The antibody in this design covers a patch of the bacterial sulfur carrier protein ThiS made of beta strands and neighbouring loops. Glutamates and arginines lie there beside a stretch of valines and isoleucines, so the surface is partly charged and partly greasy. Every structure and binding outcome described here is computed, not measured.

Target sequence: MRVRYGQQEYEFAERMSVRKLLERLGVLPETVVVVRNEEIVTEDEMLDINDEVELIRVVSGGRAGV

Starting antibody Fv: VH: QVQLQESGPGLVKPSETLSLTCTVSGGSISSSDDFWGWIRQPPGKGLEWIGSIRDGRLPLYNPSLKSRVTISVDTSKNQFSLKMNSMTAADTAVYYCARFIRLLILVGGLVLTTFPAYWGQGTLVTVSS VL: QSALTQPPSVSGAPGQRVAISCTGSSANIGAGNVVHWYQQLPRTAPKLLIYGNSNRPSGVPDRFSGSQSGTSASLVITGLQPEDEADYFCQSRDKSLKADVFGTGTKVTVL

Predicted complex (target, then binder):
């Protein structure tokens, strides 16, 4: 899967949960919204090898950082 | 502001490939997270999304058209294009290029939405035997 | 097939209120996806009128308003003007079709 978080890009050659991805990146779940193939997904959802994934920072009040 | 202009042939023979180009001015395709895409409208009828592309990412296609559609970007010319194979009379329509704005918006909860905010003037493509 | 259904036409006298419904399903509006609205004047490209259910872009008069509830959305035009005579389309995302979908369109006639 390809993962983007701001200016950072990562690639993973394995299927994993959103929770596992955030753990590997050292990202607190409450600080981001996770987008898989242009859909918001939660911590329990799975990410597959060919997914395009993006982490978007969430500022106070539940708004994404732009 | 951003302006979009379609160019390409207005007449296509049945079974041939449509090729359209959208030229973008007043902004850069590579400078944002927006999508760039195509929408069509048969004369006197409704709107159909064809597909859209975000520079450096895989394109999104309407699954009903995906097998015969290719959308691509040429950042050096600030253009994006549509190719549609196997044209039939049912494909006669006005073809619009558009800039799709991508927003994460709070409406009771967080929602990611992408929508065509800026449109070209449209170009009529007739498929005629 | 359109996943979003609109009445084919609505009409009103100048100064009156008209409402345009956009009826979706659990796969689109009912899945929490927002609704956008477009105005199409005769022989012109559509123009963004409302985005994200209820937000007006700069330059859109405040007599246009949008709302969403359940699986449906509504566009309301108050103080109807002759220049409001146009076709109006709603738009959302459909999870099942994996596509952006437009409504069937509504012609507004000013009497």
């Amino acid at each position: 899967m390809r993962v983007r978080y701001g200016q950072q890009e990562y690639e993973f050659a394995e299927r994993m949960s959103v929770r596992k991805l955030l753990e590997r990146l050292g990202v607190l779940p409450e600080t981001v919204v996770v987008v898989r193939n242009e859909e918001i997904v939660t911590e329990d959802e799975m990410l597959d090898i060919n997914d395009e994934v993006e982490l978007i920072r969430v500022v106070s009040g539940g708004r994404a950082g732009v | 502001q951003v302006q979009l202009q379609e160019s390409g042939p207005g007449l296509v023979k049945p079974s041939e490939t449509l090729s359209l180009t959208c030229t973008v001015s007043g902004g850069s395709i590579s400078s944002s997270d927006d999508f760039w895409g195509w929408i069509r409208q048969p004369p006197g009828k409704g709107l159909e999304w064809i597909g859209s592309i975000r520079d450096g990412r895989l394109p999104l296609y309407n699954p009903s058209l995906k097998s015969r559609v290719t959308i691509s970007v040429d950042t050096s010319k600030n253009q994006f294009s549509l190719k549609m194979n196997s044209m039939t009379a049912a494909d006669t329509a006005v073809y619009y290029c558009a800039r799709f704005i991508r927003l994460l918006i709070l409406v009771g909860g967080l929602v990611l939405t992408t929508f065509p905010a800026y449109w070209g003037q449209g170009t009529l493509v007739t498929v005629s035997s | 097939q359109s996943a979003l259904t609109q009445p084919p036409s609505v009409s009103g006298a100048p100064g009156q209120r008209v409402a345009i419904s956009c009826t979706g399903s659990s796969a689109n509006i009912g899945a929490g996806n927002v609704v956008h609205w477009y105005q199409q004047l005769p022989r012109t490209a559509p123009k963004l009128l409302i985005y994200g259910n209820s937000n007006r872009p700069s330059g859109v008069p405040d007599r246009f308003s949008g709302s969403q509830s359940g699986t449906s959305a509504s566009l309301v035009i108050t103080g109807l003007q002759p220049e409001d005579e146009a076709d109006y389309f709603c738009q959302s995302r459909d999870k099942s079709l994996k596509a952006d979908v437009f409504g069937t369109g509504t012609k507004v006639t000013v009497l």

Residues are numbered sequentially along each chain. Each variant is made from, and compared with, the best design so far, called the reference.

## Heavy-chain V111P

V111P is a much poorer predicted binder. The original valine, in CDR-H3, only grazes target Ile40, yet the variant has no reliable docked position. Proline restricts the backbone and lacks an amide hydrogen, so it may disturb the loop's shape.

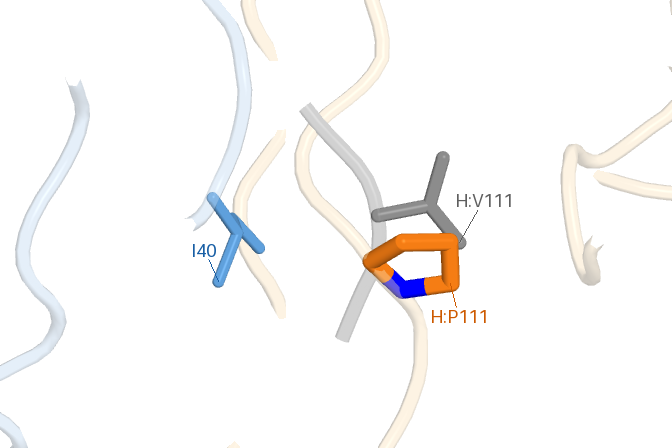
Heavy-chain V111P beside target Ile40, with the old side chain gray, the new one orange and target residues blue. Each close-up shows one of several predicted models, with close polar atoms joined by dashes; some don't hold up in repeat predictions, and the text doesn't count them.

## Heavy-chain L60S/R102F

L60S/R102F also gives a much poorer predicted binder, with no dependable placement. Leu60 in CDR-H2 just brushes target Glu38, while Arg102 in CDR-H3 forms salt bridges with target Glu38 and Glu54. Phenylalanine cannot replace that charge, a plausible cause, though the mutations are not separated.

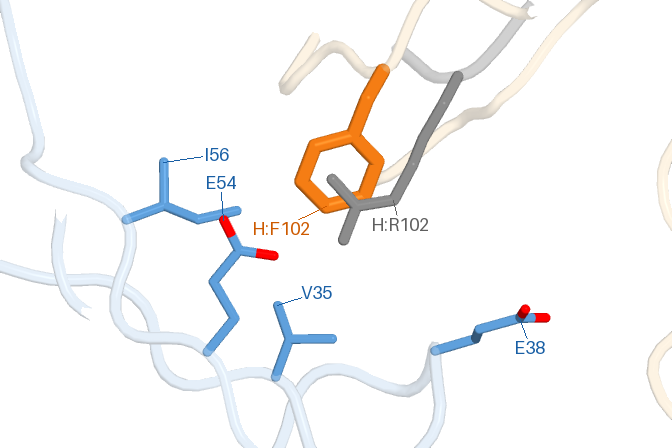
Heavy-chain R102F with target Val35, Glu38, Glu54 and Ile56.

## Heavy-chain R57D

R57D leaves predicted binding about the same. In CDR-H2, Arg57 pairs with target Glu52 but sits near the like charges of target Arg2 and Arg4. Aspartate pairs with Arg4 instead and lies near target Glu38 and Glu52, while heavy-chain Leu58 stops packing against Glu52. Either charge seems to meet both attraction and repulsion here. The reference keeps its arginine.

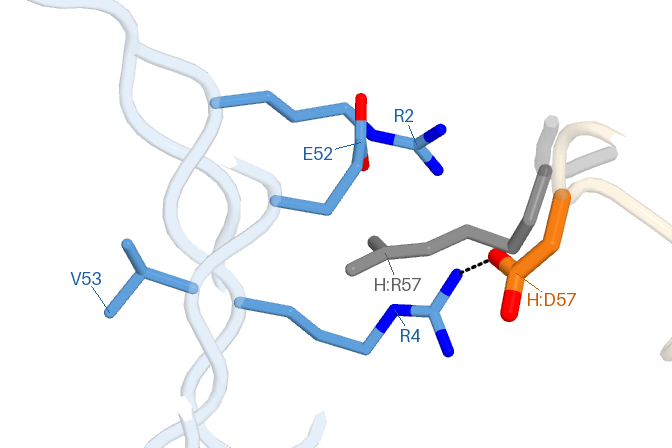
Heavy-chain R57D with target Arg2, Arg4, Glu52 and Val53.

## Heavy-chain D33W/L104W

With D33W/L104W, the antibody is a far poorer predicted binder. Asp33 in CDR-H1 normally forms a salt bridge with target Arg4, and Leu104 in CDR-H3 rests against target Ala64. The variant cannot be placed with confidence; lost charge, added bulk or both could be responsible.

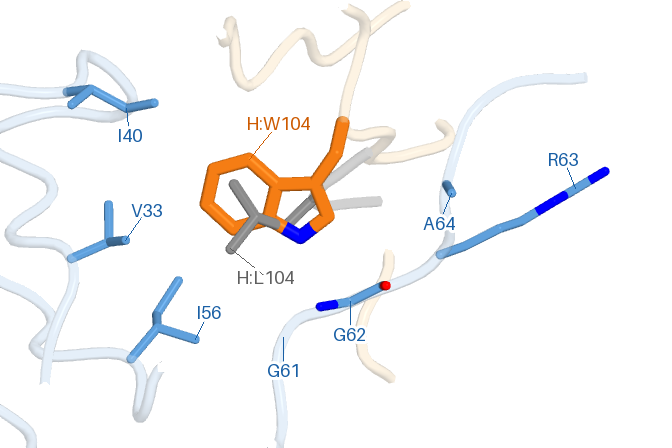
Heavy-chain L104W with target Val33, Ile40, Ile56 and Gly61 through Ala64.

## Heavy-chain R102K

R102K, conservative as it looks, is a much poorer predicted binder. Lysine keeps the charge that attracts target Glu38 and Glu54, but no convincing complex emerges. Arginine's broad, flat guanidinium group may hold neighbouring carboxylates more securely than lysine's compact amine.

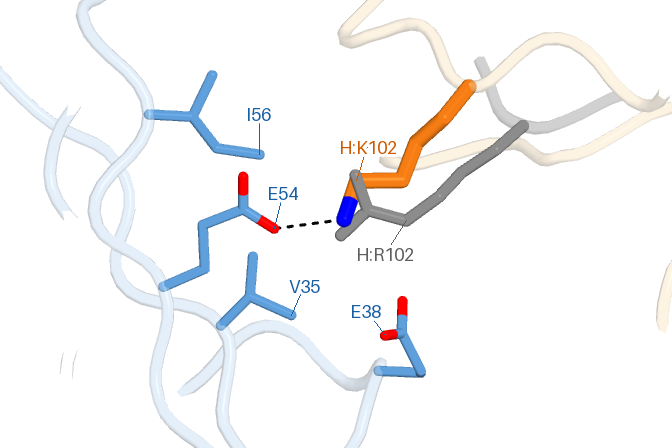
Heavy-chain R102K with target Val35, Glu38, Glu54 and Ile56.

## Heavy-chain R54W

R54W makes a far poorer predicted binder, and its docking is uncertain. From CDR-H2, Arg54 engages the same target glutamates as heavy-chain Arg102, Glu38 and Glu54. Those salt bridges apparently outweigh any repulsion from nearby target Arg4, and neutral tryptophan cannot supply them.

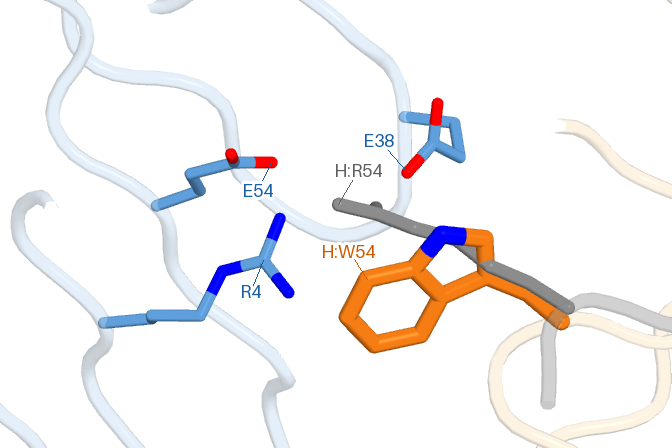
Heavy-chain R54W, overlaid on the reference pose, with target Arg4, Glu38 and Glu54.

## Heavy-chain L104Y

L104Y is a poorer predicted binder. Where leucine nestles against target Ala64, tyrosine leaves the binding position unresolved. The site may prefer a modest aliphatic side chain to a larger ring with a polar tip.

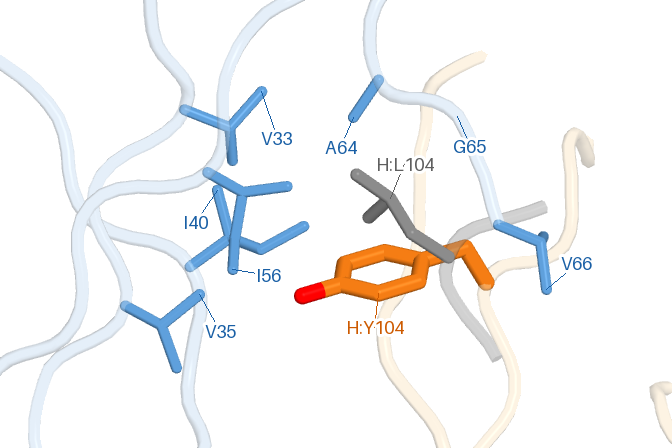
Heavy-chain L104Y with target Val33, Val35, Ile40, Ile56 and Ala64 through Val66.

## Heavy-chain L58Y/R102M

Combining the mutations L58Y/R102M yields a much poorer predicted binder with no trustworthy pose. Leu58 in CDR-H2 normally lies against target Glu52. Methionine is long and flexible but cannot make Arg102's salt bridges, which could explain the loss; the tyrosine's share is unknown.

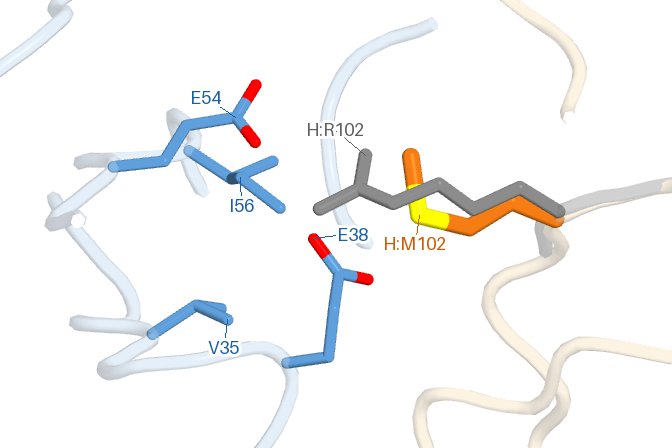
Heavy-chain R102M, overlaid on the reference pose, with target Val35, Glu38, Glu54 and Ile56.

## Heavy-chain L104R/L110W

L104R/L110W is a far poorer predicted binder. Arginine puts charge where Leu104 meets target Ala64, and tryptophan enlarges CDR-H3 Leu110, which skims target Val33, Ile40, Val58 and Gly62. Either might fit badly on this mostly nonpolar surface, and the modelled complex is too uncertain to say which.

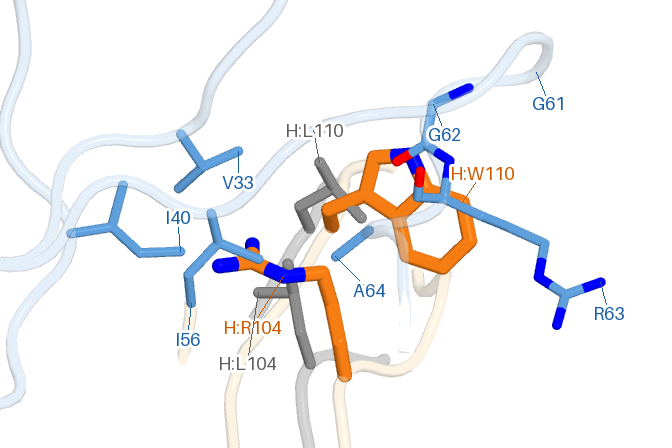
Heavy-chain L104R/L110W, overlaid on the reference pose, with target Val33, Ile40, Ile56 and Gly61 through Ala64.

## Heavy-chain L60Y/L112K

The L60Y/L112K variant is a much poorer predicted binder and finds no settled position. Leu60 has little contact to lose, whereas Leu112 in CDR-H3 sits against target Val35, Glu38 and Ile40. Burying lysine's charge beside the valine and isoleucine is probably costly, although the tyrosine may contribute too.

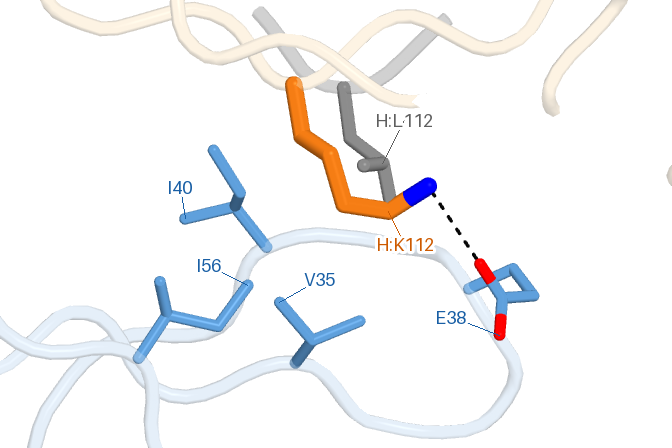
Heavy-chain L112K with target Val35, Glu38, Ile40 and Ile56.

## Heavy-chain D55F/T114S

D55F/T114S is a better predicted binder and becomes the reference. In CDR-H2, Asp55 has no consistent target contact, and phenylalanine only brushes target Arg4. In CDR-H3, serine gives up Thr114's faint touch on target Glu38. These contacts do not explain the gain, and neither mutation can be credited alone.

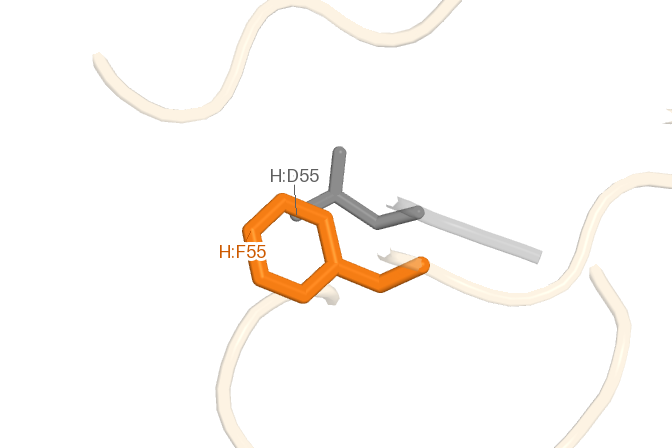
Heavy-chain D55F, with no target residue close enough to be drawn.

## Heavy-chain L58F

L58F is neither a better nor a poorer predicted binder. Phenylalanine leans on target Glu52 as leucine does and adds a backbone hydrogen bond to it. The ring seems tolerated without being useful, and it is not kept.

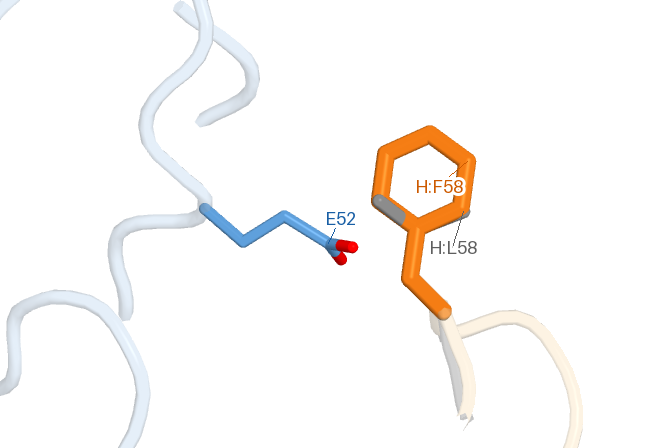
Heavy-chain L58F beside target Glu52.

## Heavy-chain L110Y

L110Y gives a better predicted binder. Leucine makes only glancing contact with target Val33, Ile40 and Gly62, whereas tyrosine packs against Val33, Val58 and Gly62. Its flat ring probably covers this nonpolar patch more fully. Tyr110 joins Phe55 and Ser114 in the reference.

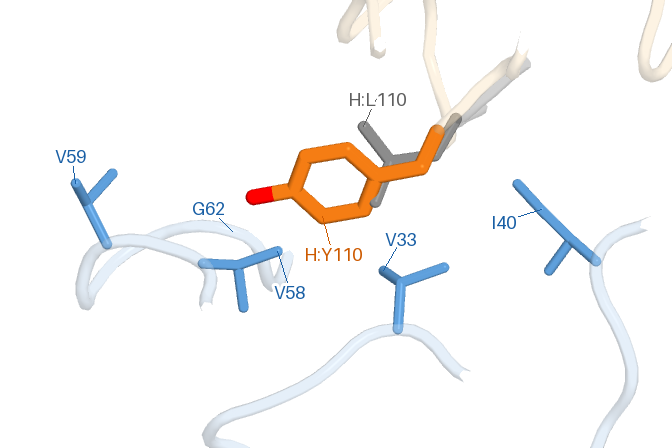
Heavy-chain L110Y with target Val33, Ile40, Val58, Val59 and Gly62.

## Heavy-chain L58F with Tyr110 present

On this reference, L58F leaves predicted binding essentially unchanged. Phenylalanine again packs against target Glu52 with a backbone hydrogen bond, and heavy-chain Arg57 now leans on that glutamate too. Extra contacts need not mean stronger predicted binding, and Leu58 stays.

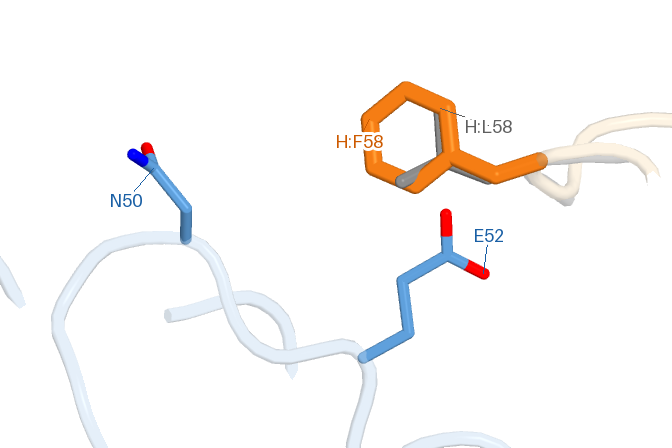
Heavy-chain L58F with target Asn50 and Glu52.

## Heavy-chain L58F/P59T

L58F/P59T is a better predicted binder, and both mutations enter the reference. Phe58 now spreads across target Asn37, Glu38 and Glu52, while heavy-chain Arg57 switches its salt bridge from target Glu52 to Glu9. Neither proline nor threonine at position 59 touches the target steadily. Since L58F alone makes no difference, removing the proline may let CDR-H2 reposition the ring, though P59T is not tested by itself.

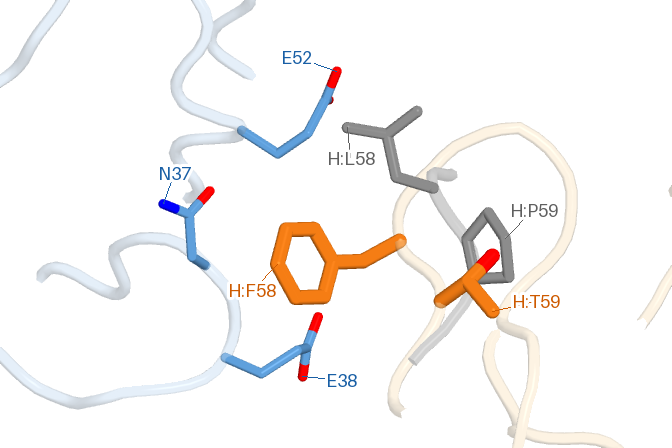
Heavy-chain L58F/P59T with target Asn37, Glu38 and Glu52.

## Heavy-chain R57Q/R102K

R57Q/R102K is a much poorer predicted binder. Gln57 loses arginine's salt bridge to target Glu9 and its packing against target Arg4. Lys102 does pair with target Glu38 and Glu54, but the antibody shifts: heavy-chain Arg54 lets go of target Glu54, heavy-chain Gly56 loses its backbone hydrogen bond to target Arg2, and heavy-chain Phe58 leaves target Glu52. Either mutation could contribute, though R102K alone is damaging in the starting design.

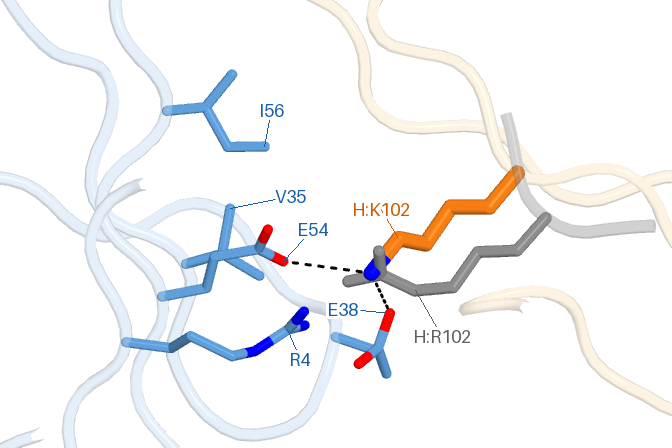
Heavy-chain R102K with target Arg4, Val35, Glu38, Glu54 and Ile56.

## Heavy-chain R54Q/V111R

R54Q/V111R makes a far poorer predicted binder that cannot be docked reliably. Glutamine can form hydrogen bonds but lacks Arg54's charge for target Glu38 and Glu54, while Arg111 brings a long, charged side chain to where valine grazes target Ile40. Both are plausible liabilities.

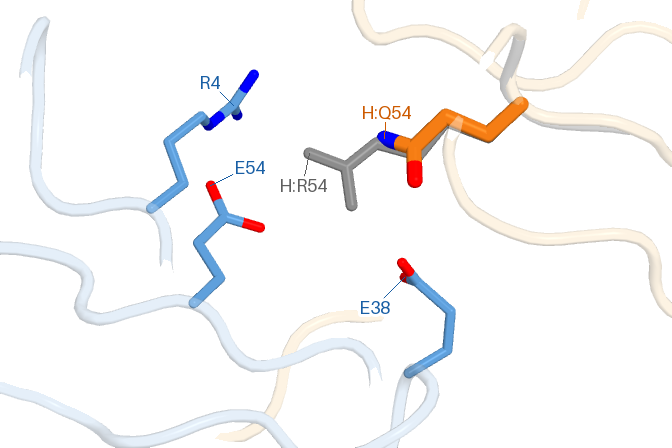
Heavy-chain R54Q, overlaid on the reference pose, with target Arg4, Glu38 and Glu54.

## Heavy-chain Y110L/S114T

Y110L/S114T, which restores two starting residues, is a much poorer predicted binder. Tyrosine's packing against target Val33 and Val58 dwindles to light contact, and heavy-chain Leu104 loses its hold on target Ile56. Position 114 makes no lasting contact either way. Given the gain from L110Y alone, the missing ring is the likelier cause.

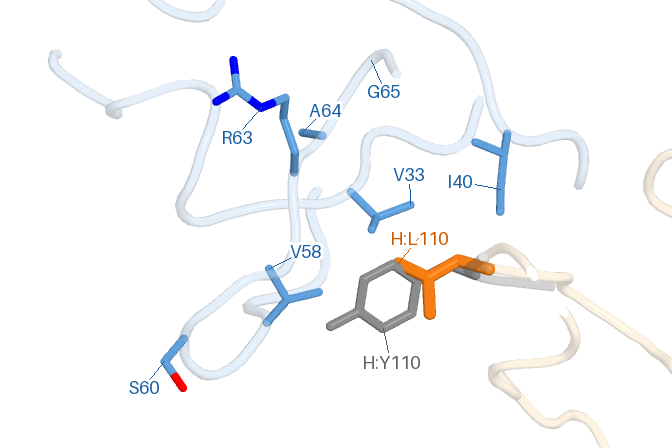
Heavy-chain Y110L with target Val33, Ile40, Val58, Ser60 and Arg63 through Gly65.

## The overall best design

The best design carries heavy-chain D55F/L58F/P59T/L110Y/T114S. It is a far better predicted binder than the start, and its interface is modelled with confidence.

Final sequence: VH: QVQLQESGPGLVKPSETLSLTCTVSGGSISSSDDFWGWIRQPPGKGLEWIGSIRFGRFTLYNPSLKSRVTISVDTSKNQFSLKMNSMTAADTAVYYCARFIRLLILVGGYVLTSFPAYWGQGTLVTVSS VL: QSALTQPPSVSGAPGQRVAISCTGSSANIGAGNVVHWYQQLPRTAPKLLIYGNSNRPSGVPDRFSGSQSGTSASLVITGLQPEDEADYFCQSRDKSLKADVFGTGTKVTVL

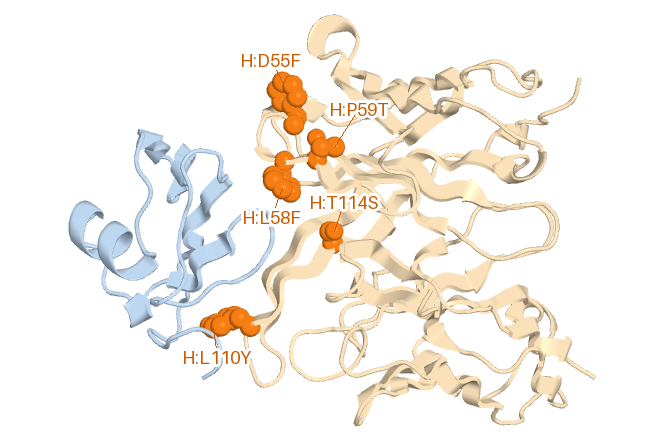
The whole final complex, with the target pale blue, the antibody pale orange and side chains that differ from the start as orange spheres.

## What ThiS wants from a binder

The predictions favor arginine at heavy-chain positions 54 and 102, facing target Glu38 and Glu54. Around them, heavy-chain Asp33 pairs with target Arg4, heavy-chain Phe35 rests on target Glu38, heavy-chain Gly56 bonds through its backbone to target Arg2, and light-chain Lys98 pairs with target Glu39. Heavy-chain Arg57 reaches target Glu9, though aspartate serves about as well in the starting design.

On the greasy side, they favor nonpolar packing from CDR-H3: Leu104 on target Val33 and Ile56, Tyr110 on target Val33 and Val58, and Leu112 on target Val35 and Ile40. In CDR-H2, Phe58 is favored together with Thr59. The Phe55/Ser114 pair also helps, for unclear reasons.

The models argue against replacing heavy-chain Arg54 or Arg102, even the latter with lysine, and against proline at heavy-chain 111 or tyrosine at 104. Positive charge at heavy-chain 104, 111 or 112 also looks risky, though that evidence comes only from paired mutations.